# Mutating a minibinder against a DUF86 protein

The target is a DUF86 domain-containing protein from Hyphomicrobiaceae.

Target sequence: MKAMKDVLIPLHDILSEIEFLHSIRDRSTFEQFKASSSDLRAAAYSVMVISEAVRRIPEDWLAEYPATPWHAIRSIGNKLRHEYQRVSEAILWGIIADSAVELEVTLRDMLGKRART

Starting binder: MTKEEAFAKVRELMRLLFEAMERAGAPPPEPYTDEVADRLLREEGGAGTPRAYVEGYDTIRLLFPLLLKSPEDKEAQAKARDEVMAYVRANPD

Every structure and outcome here comes from computation, and none from experiment.

## Binder helix 1 and the loop after helix 3

With binder Phe7 to Leu and Phe64 to His, predicted affinity rises greatly over the starting design. Neither position 7, in helix 1, nor position 64, in the loop, holds a steady contact with the target before or after, so contacts do not explain the gain. This variant becomes the incumbent, the best design so far, and both mutations carry forward.

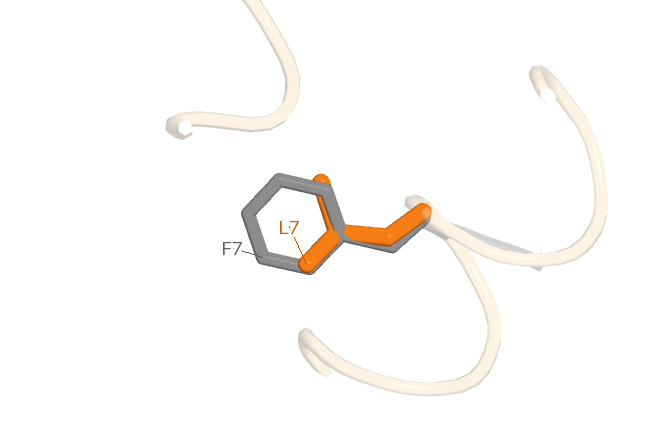
Phe7 to Leu, with no target residue near enough to draw; close-ups show old side chains in gray, new ones in orange and target residues in blue. In every panel, a dashed line is a polar contact in that particular model; a bond that most other predictions lack is treated as absent in the text.

## Binder helices 2 to 4 and their target partners

Thr59 to Ser with Arg81 to Asn likely binds far more loosely than the incumbent. Binder Thr59, in helix 3, grazes target His71, Ala72, Ser75 and Lys79. Binder Arg81, in helix 4, hydrogen-bonds to the backbone of target Pro66 and rests against the neighboring Ala67. The variant cannot be placed reliably on the target. Asn may be too short to reach that backbone, though Ser also gives up a methyl group.

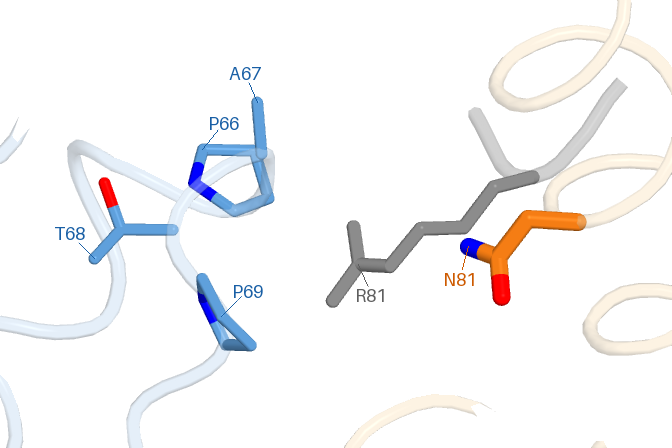
Arg81 to Asn beside target Pro66, Ala67, Thr68 and Pro69.

Introducing Thr59 to Leu and Leu62 to Glu severely impairs predicted binding. Binder Leu62, also in helix 3, lies against target Ala72 and Ile76, a nonpolar patch where burying a carboxylate would be costly. Leu at 59 could also crowd a spot that Thr only brushes. Both reasons are inferences, since no dependable complex emerges.

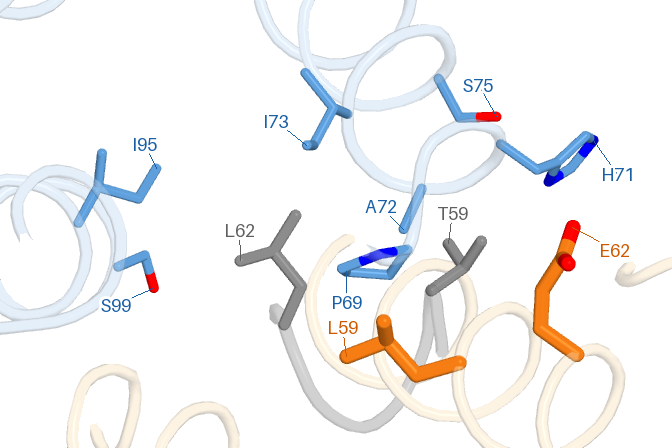
Leu62 to Glu and Thr59 to Leu, laid onto the incumbent's pose near target His71, Ala72 and Ser75.

As for Glu44 to Tyr with Arg81 to Lys, the binder is expected to hold the target much more loosely. Binder Glu44, in helix 2, forms a salt bridge with target Lys79 that neutral Tyr cannot replace. Lys at 81 keeps the charge but lacks Arg's broad guanidinium donor group. The variant's binding mode is uncertain, and either loss could matter.

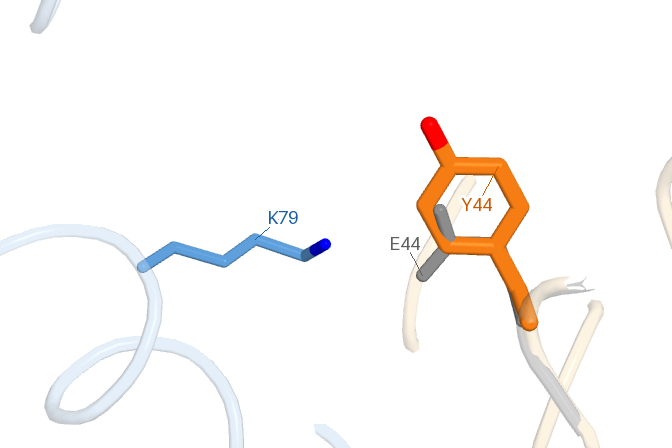
Glu44 to Tyr, laid onto the incumbent's pose beside target Lys79.

In the Thr59 to Asn, Arg81 to Lys variant, the modelled interaction is greatly weakened. Asn trades a small branched side chain for a more polar amide facing the target helix around Ala72, while Lys again alters the donor to target Pro66. No trustworthy arrangement shows what either does.

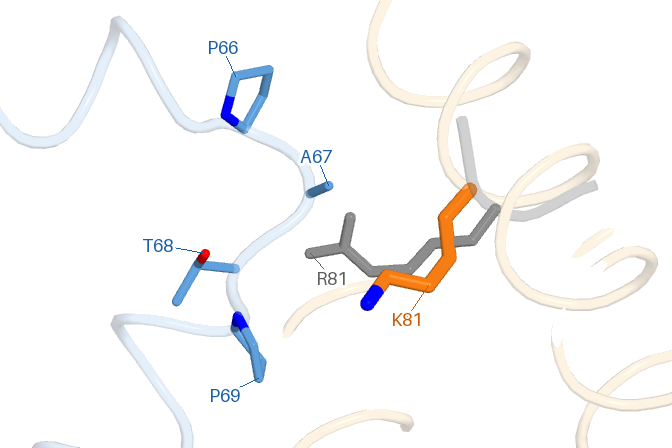
Arg81 to Lys, laid onto the incumbent's pose near target Pro66 to Pro69.

Glu55 to Gln with Arg81 to Lys looks very harmful to predicted binding. In binder helix 3, Gln55 leans on target His71 just as Glu did. Lys81, however, loses the hydrogen bond to target Pro66 and only skims Ala67, and binder Arg89 also leaves Pro66. This suggests that positive charge alone cannot hold the target loop, although the charge removed at 55 may contribute.

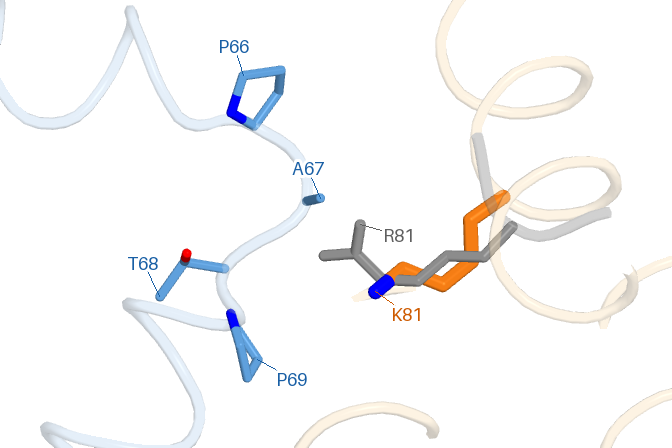
Arg81 to Lys beside target Pro66, Ala67, Thr68 and Pro69.

With Pro65 to Tyr and Arg81 to Val, affinity will probably fall steeply. Binder Pro65 sits in the loop against target Ile91 and Gly94. Tyr is much bulkier and gives up Pro's backbone constraint, while Val has no side-chain donor for target Pro66. Both are plausible causes, but the variant finds no convincing placement.

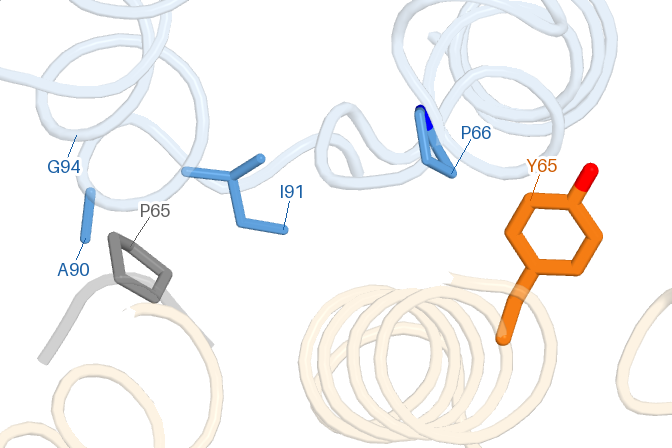
Pro65 to Tyr, laid onto the incumbent's pose near target Ala90, Ile91 and Gly94.

Glu55 to Asp with Asp58 to Ser likely binds far less tightly than the incumbent. These helix 3 residues lie against target His71 and Pro69, respectively. Both replacements are smaller and may no longer reach those rings, though the modelled complex is too uncertain to confirm it.

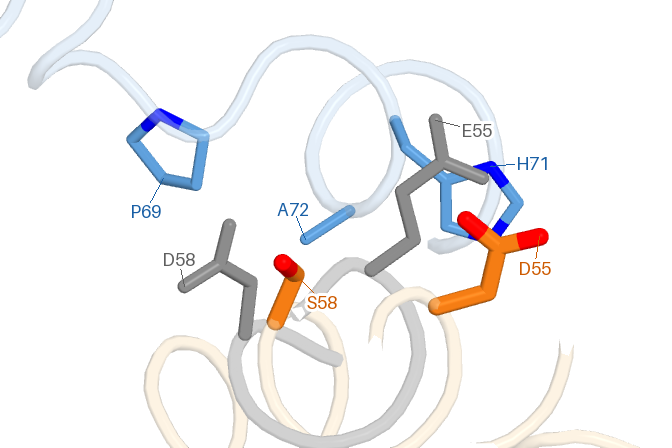
Asp58 to Ser and Glu55 to Asp near target Pro69, His71 and Ala72.

Introducing Leu63 to Ala and Lys74 to Ile impairs predicted binding, and the binder adopts a different pose. At the end of helix 3, Leu63 spans target Lys79 and Ile91, whereas Ala keeps only Ile91. In helix 4, Lys74 forms salt bridges with target Asp98 and Glu102, whereas Ile meets target Ala67 instead. Losing both nonpolar reach and charge pairing may let the binder shift.

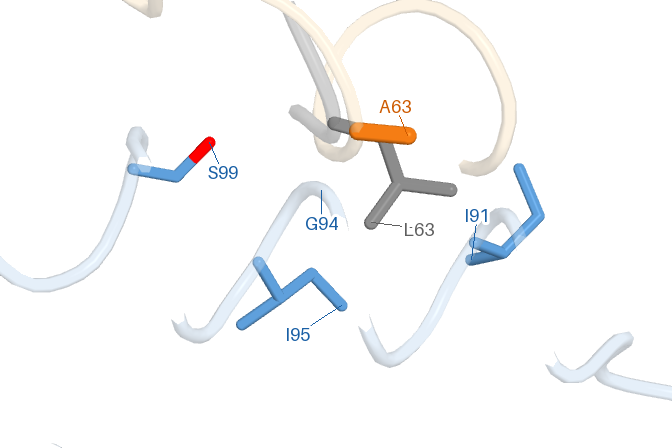
Leu63 to Ala, with the old binder laid onto the new pose, near target Ile91, Gly94 and Ile95.

## The interface rim and the binder's flanking helices

As for Lys3 to Arg with Arg61 to Lys, the binder is predicted to hold the target more tightly. These swaps, in helices 1 and 3, preserve charge, and neither position engages the target steadily in either form. Contacts leave the improvement unexplained. Both mutations carry forward in the new incumbent.

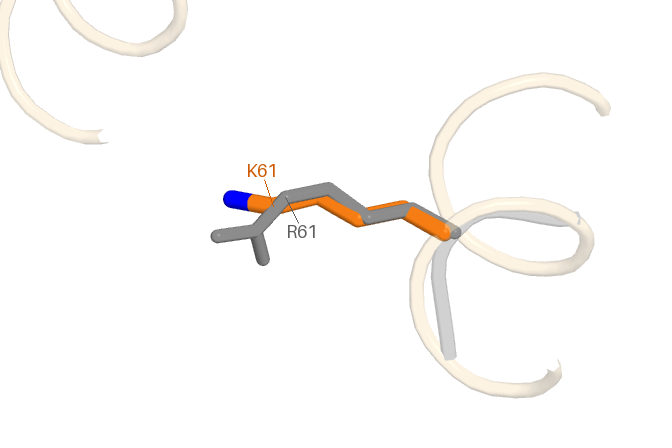
Arg61 to Lys, with no target residue near enough to draw.

In the Leu67 to Tyr, Asp82 to Leu variant, the computed interaction is weakened. Binder loop position 67 makes no lasting target contact as Leu or Tyr. In helix 4, Leu82 reaches target Ala67, which Asp does not. The contacts offer no clear cause, but they show that an added nonpolar contact need not improve a design.

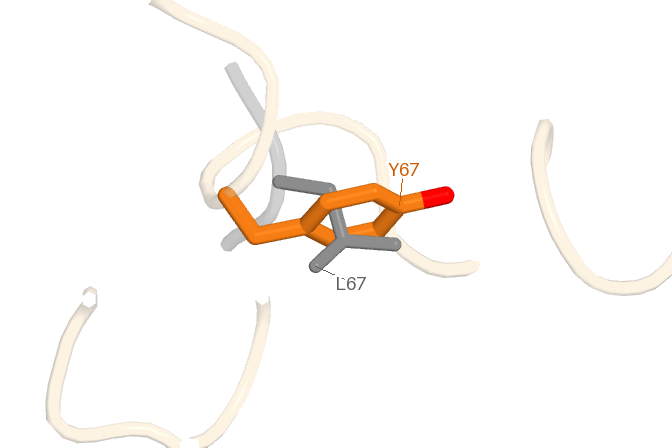
Leu67 to Tyr, with no target residue near enough to draw.

Thr59 to Pro with Arg81 to Tyr looks very damaging to predicted binding. Pro lacks a backbone NH and could distort helix 3 where Thr brushes target His71, Ala72 and Lys79. Tyr is unlikely to reproduce Arg's reach to the backbone of target Pro66. The variant has no well-defined docking position.

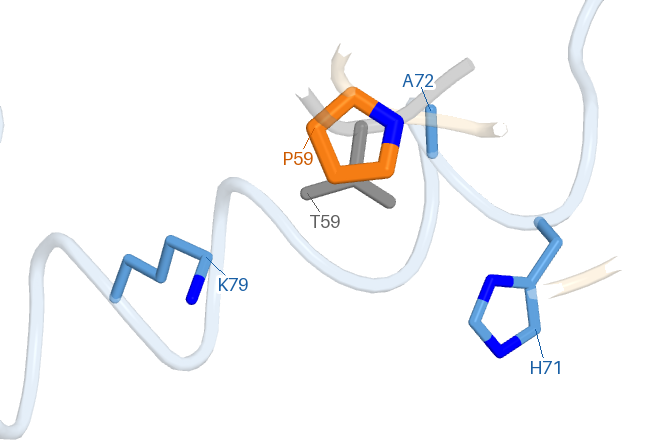
Thr59 to Pro, laid onto the incumbent's pose near target His71, Ala72 and Lys79.

With Leu67 to Tyr and Ala80 to Leu, affinity will probably stay about the same. Binder Tyr67 now grazes target Phe30, Ala90 and Trp93, perhaps too lightly to matter. Position 80, in helix 4, has no steady target contact either way. The incumbent stands.

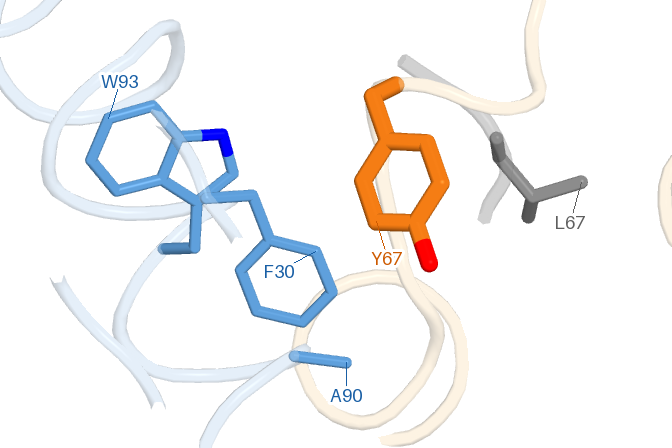
Leu67 to Tyr, with the old binder laid onto the new pose, near target Phe30, Ala90 and Trp93.

Glu55 to Leu with Arg89 to Ile likely binds far more weakly than the incumbent. Binder Glu55 rests on target His71, and Arg89, in helix 4, on target Pro66. Branched nonpolar side chains may suit these spots less than flexible, charged ones, but no reliable structure is available to check.

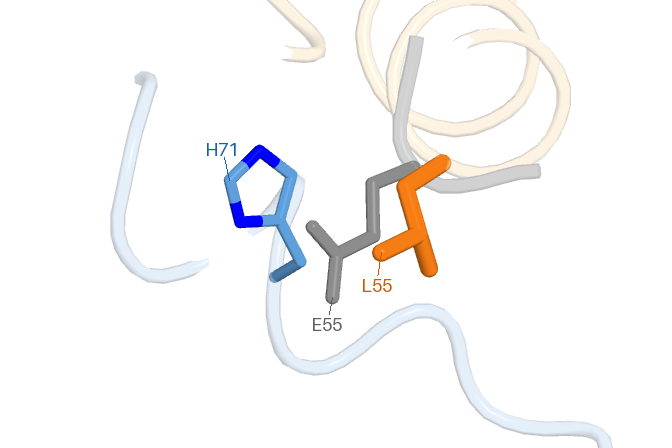
Glu55 to Leu beside target His71.

## The binder loop and the target helix around Gly94

Introducing Leu63 to Ser and Pro65 to Val strongly impairs predicted binding. Binder Ser63 loses target Lys79 and only brushes Ile91, while position 65 moves from target Ile91 to Gly94. Binder Leu66 gains contact with target Trp93, yet the variant still fares poorly. As with Ala at 63, a small side chain seems unable to cover the surface that Leu does, though losing Pro may also matter.

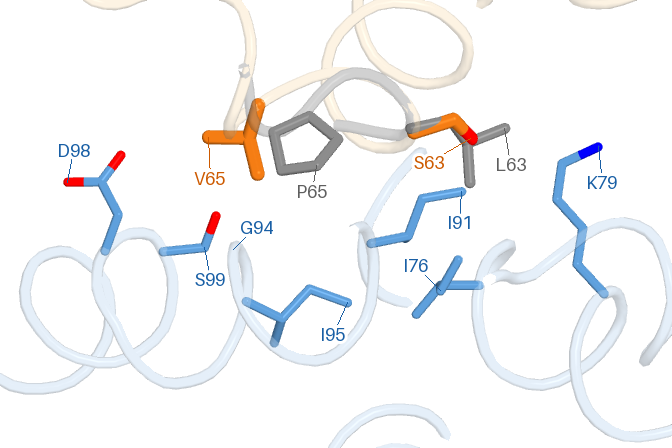
Pro65 to Val and Leu63 to Ser near target Lys79, Ile91 and Gly94.

As for Leu67 to Tyr with Lys69 to Gln, the binder is expected to hold the target more tightly. Binder Tyr67 now settles against target Ala90, Trp93 and Gly94, where Leu has no steady contact. Gly leaves room for a flat ring, and Trp offers an aromatic neighbor. Binder loop position 69 stays off the target as Lys or Gln. The same Tyr accompanies worse and unchanged outcomes in earlier variants, so any benefit seems to depend on its surroundings, and it cannot take sole credit. Both mutations enter the incumbent.

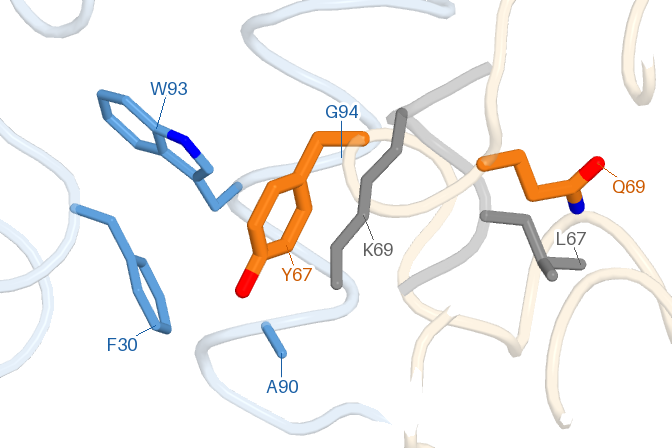
Leu67 to Tyr and Lys69 to Gln, with the old binder laid onto the new pose, near target Ala90, Trp93 and Gly94.

In the Leu66 to Tyr, Lys74 to Asp variant, the predicted interaction is greatly weakened. Binder Tyr66 keeps Leu's contact with target Asp98 and adds Ser99. At binder position 74, however, the salt bridge to Asp98 gives way to a close pairing of negative charges. Repulsion is a likely contributor, and the earlier Ile variant also lacks this bridge, but the bulkier Tyr is not ruled out.

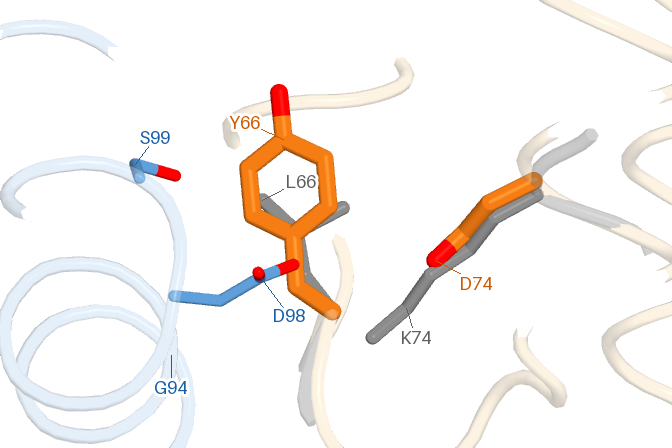
Leu66 to Tyr and Lys74 to Asp near target Gly94, Asp98 and Ser99.

## The whole interface

The best design combines Lys3 to Arg, Phe7 to Leu, Arg61 to Lys, Phe64 to His, Leu67 to Tyr and Lys69 to Gln. It is predicted to bind far better than the start, with a confidently modelled interface.

Final binder: MTREEALAKVRELMRLLFEAMERAGAPPPEPYTDEVADRLLREEGGAGTPRAYVEGYDTIKLLHPLYLQSPEDKEAQAKARDEVMAYVRANPD

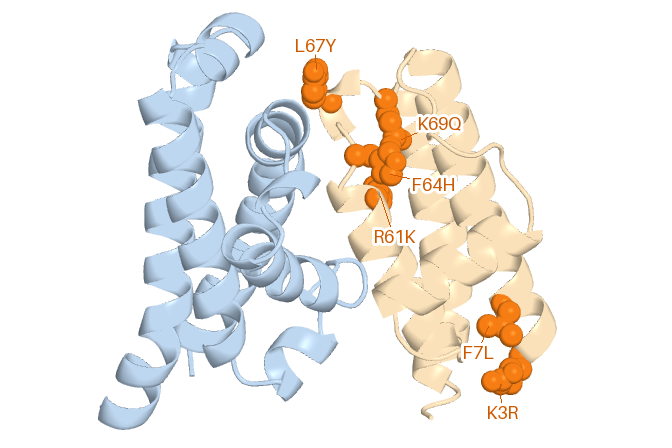
The final complex, with the target pale blue, the binder pale orange and side chains that differ from the start as orange spheres.

Because every variant pairs mutations, preferences at single positions remain inferences. The predictions favor keeping binder Arg81 as a long hydrogen-bond donor to the backbone of target Pro66, with binder Arg89 alongside. They favor complementary charges, with binder Glu44 facing target Lys79 and Arg86, and binder Lys74 facing target Asp98.

Along binder helix 3, they favor Glu55 against target His71, Asp58 against target Pro69 and a compact Thr59. Nonpolar Leu62 suits target Ala72 and Ile76, and Leu63 reaches target Lys79. In the binder loop, they favor retaining Pro65 and Leu66, with an aromatic Tyr67, accompanied by Gln69, over target Ala90, Trp93 and Gly94.

The predictions disfavor replacing binder Arg81, even with Lys, shrinking Leu63, charging position 62 or placing an acid opposite target Asp98. The modelled gains all come from variants that leave the original contact residues in place and change positions around or away from them.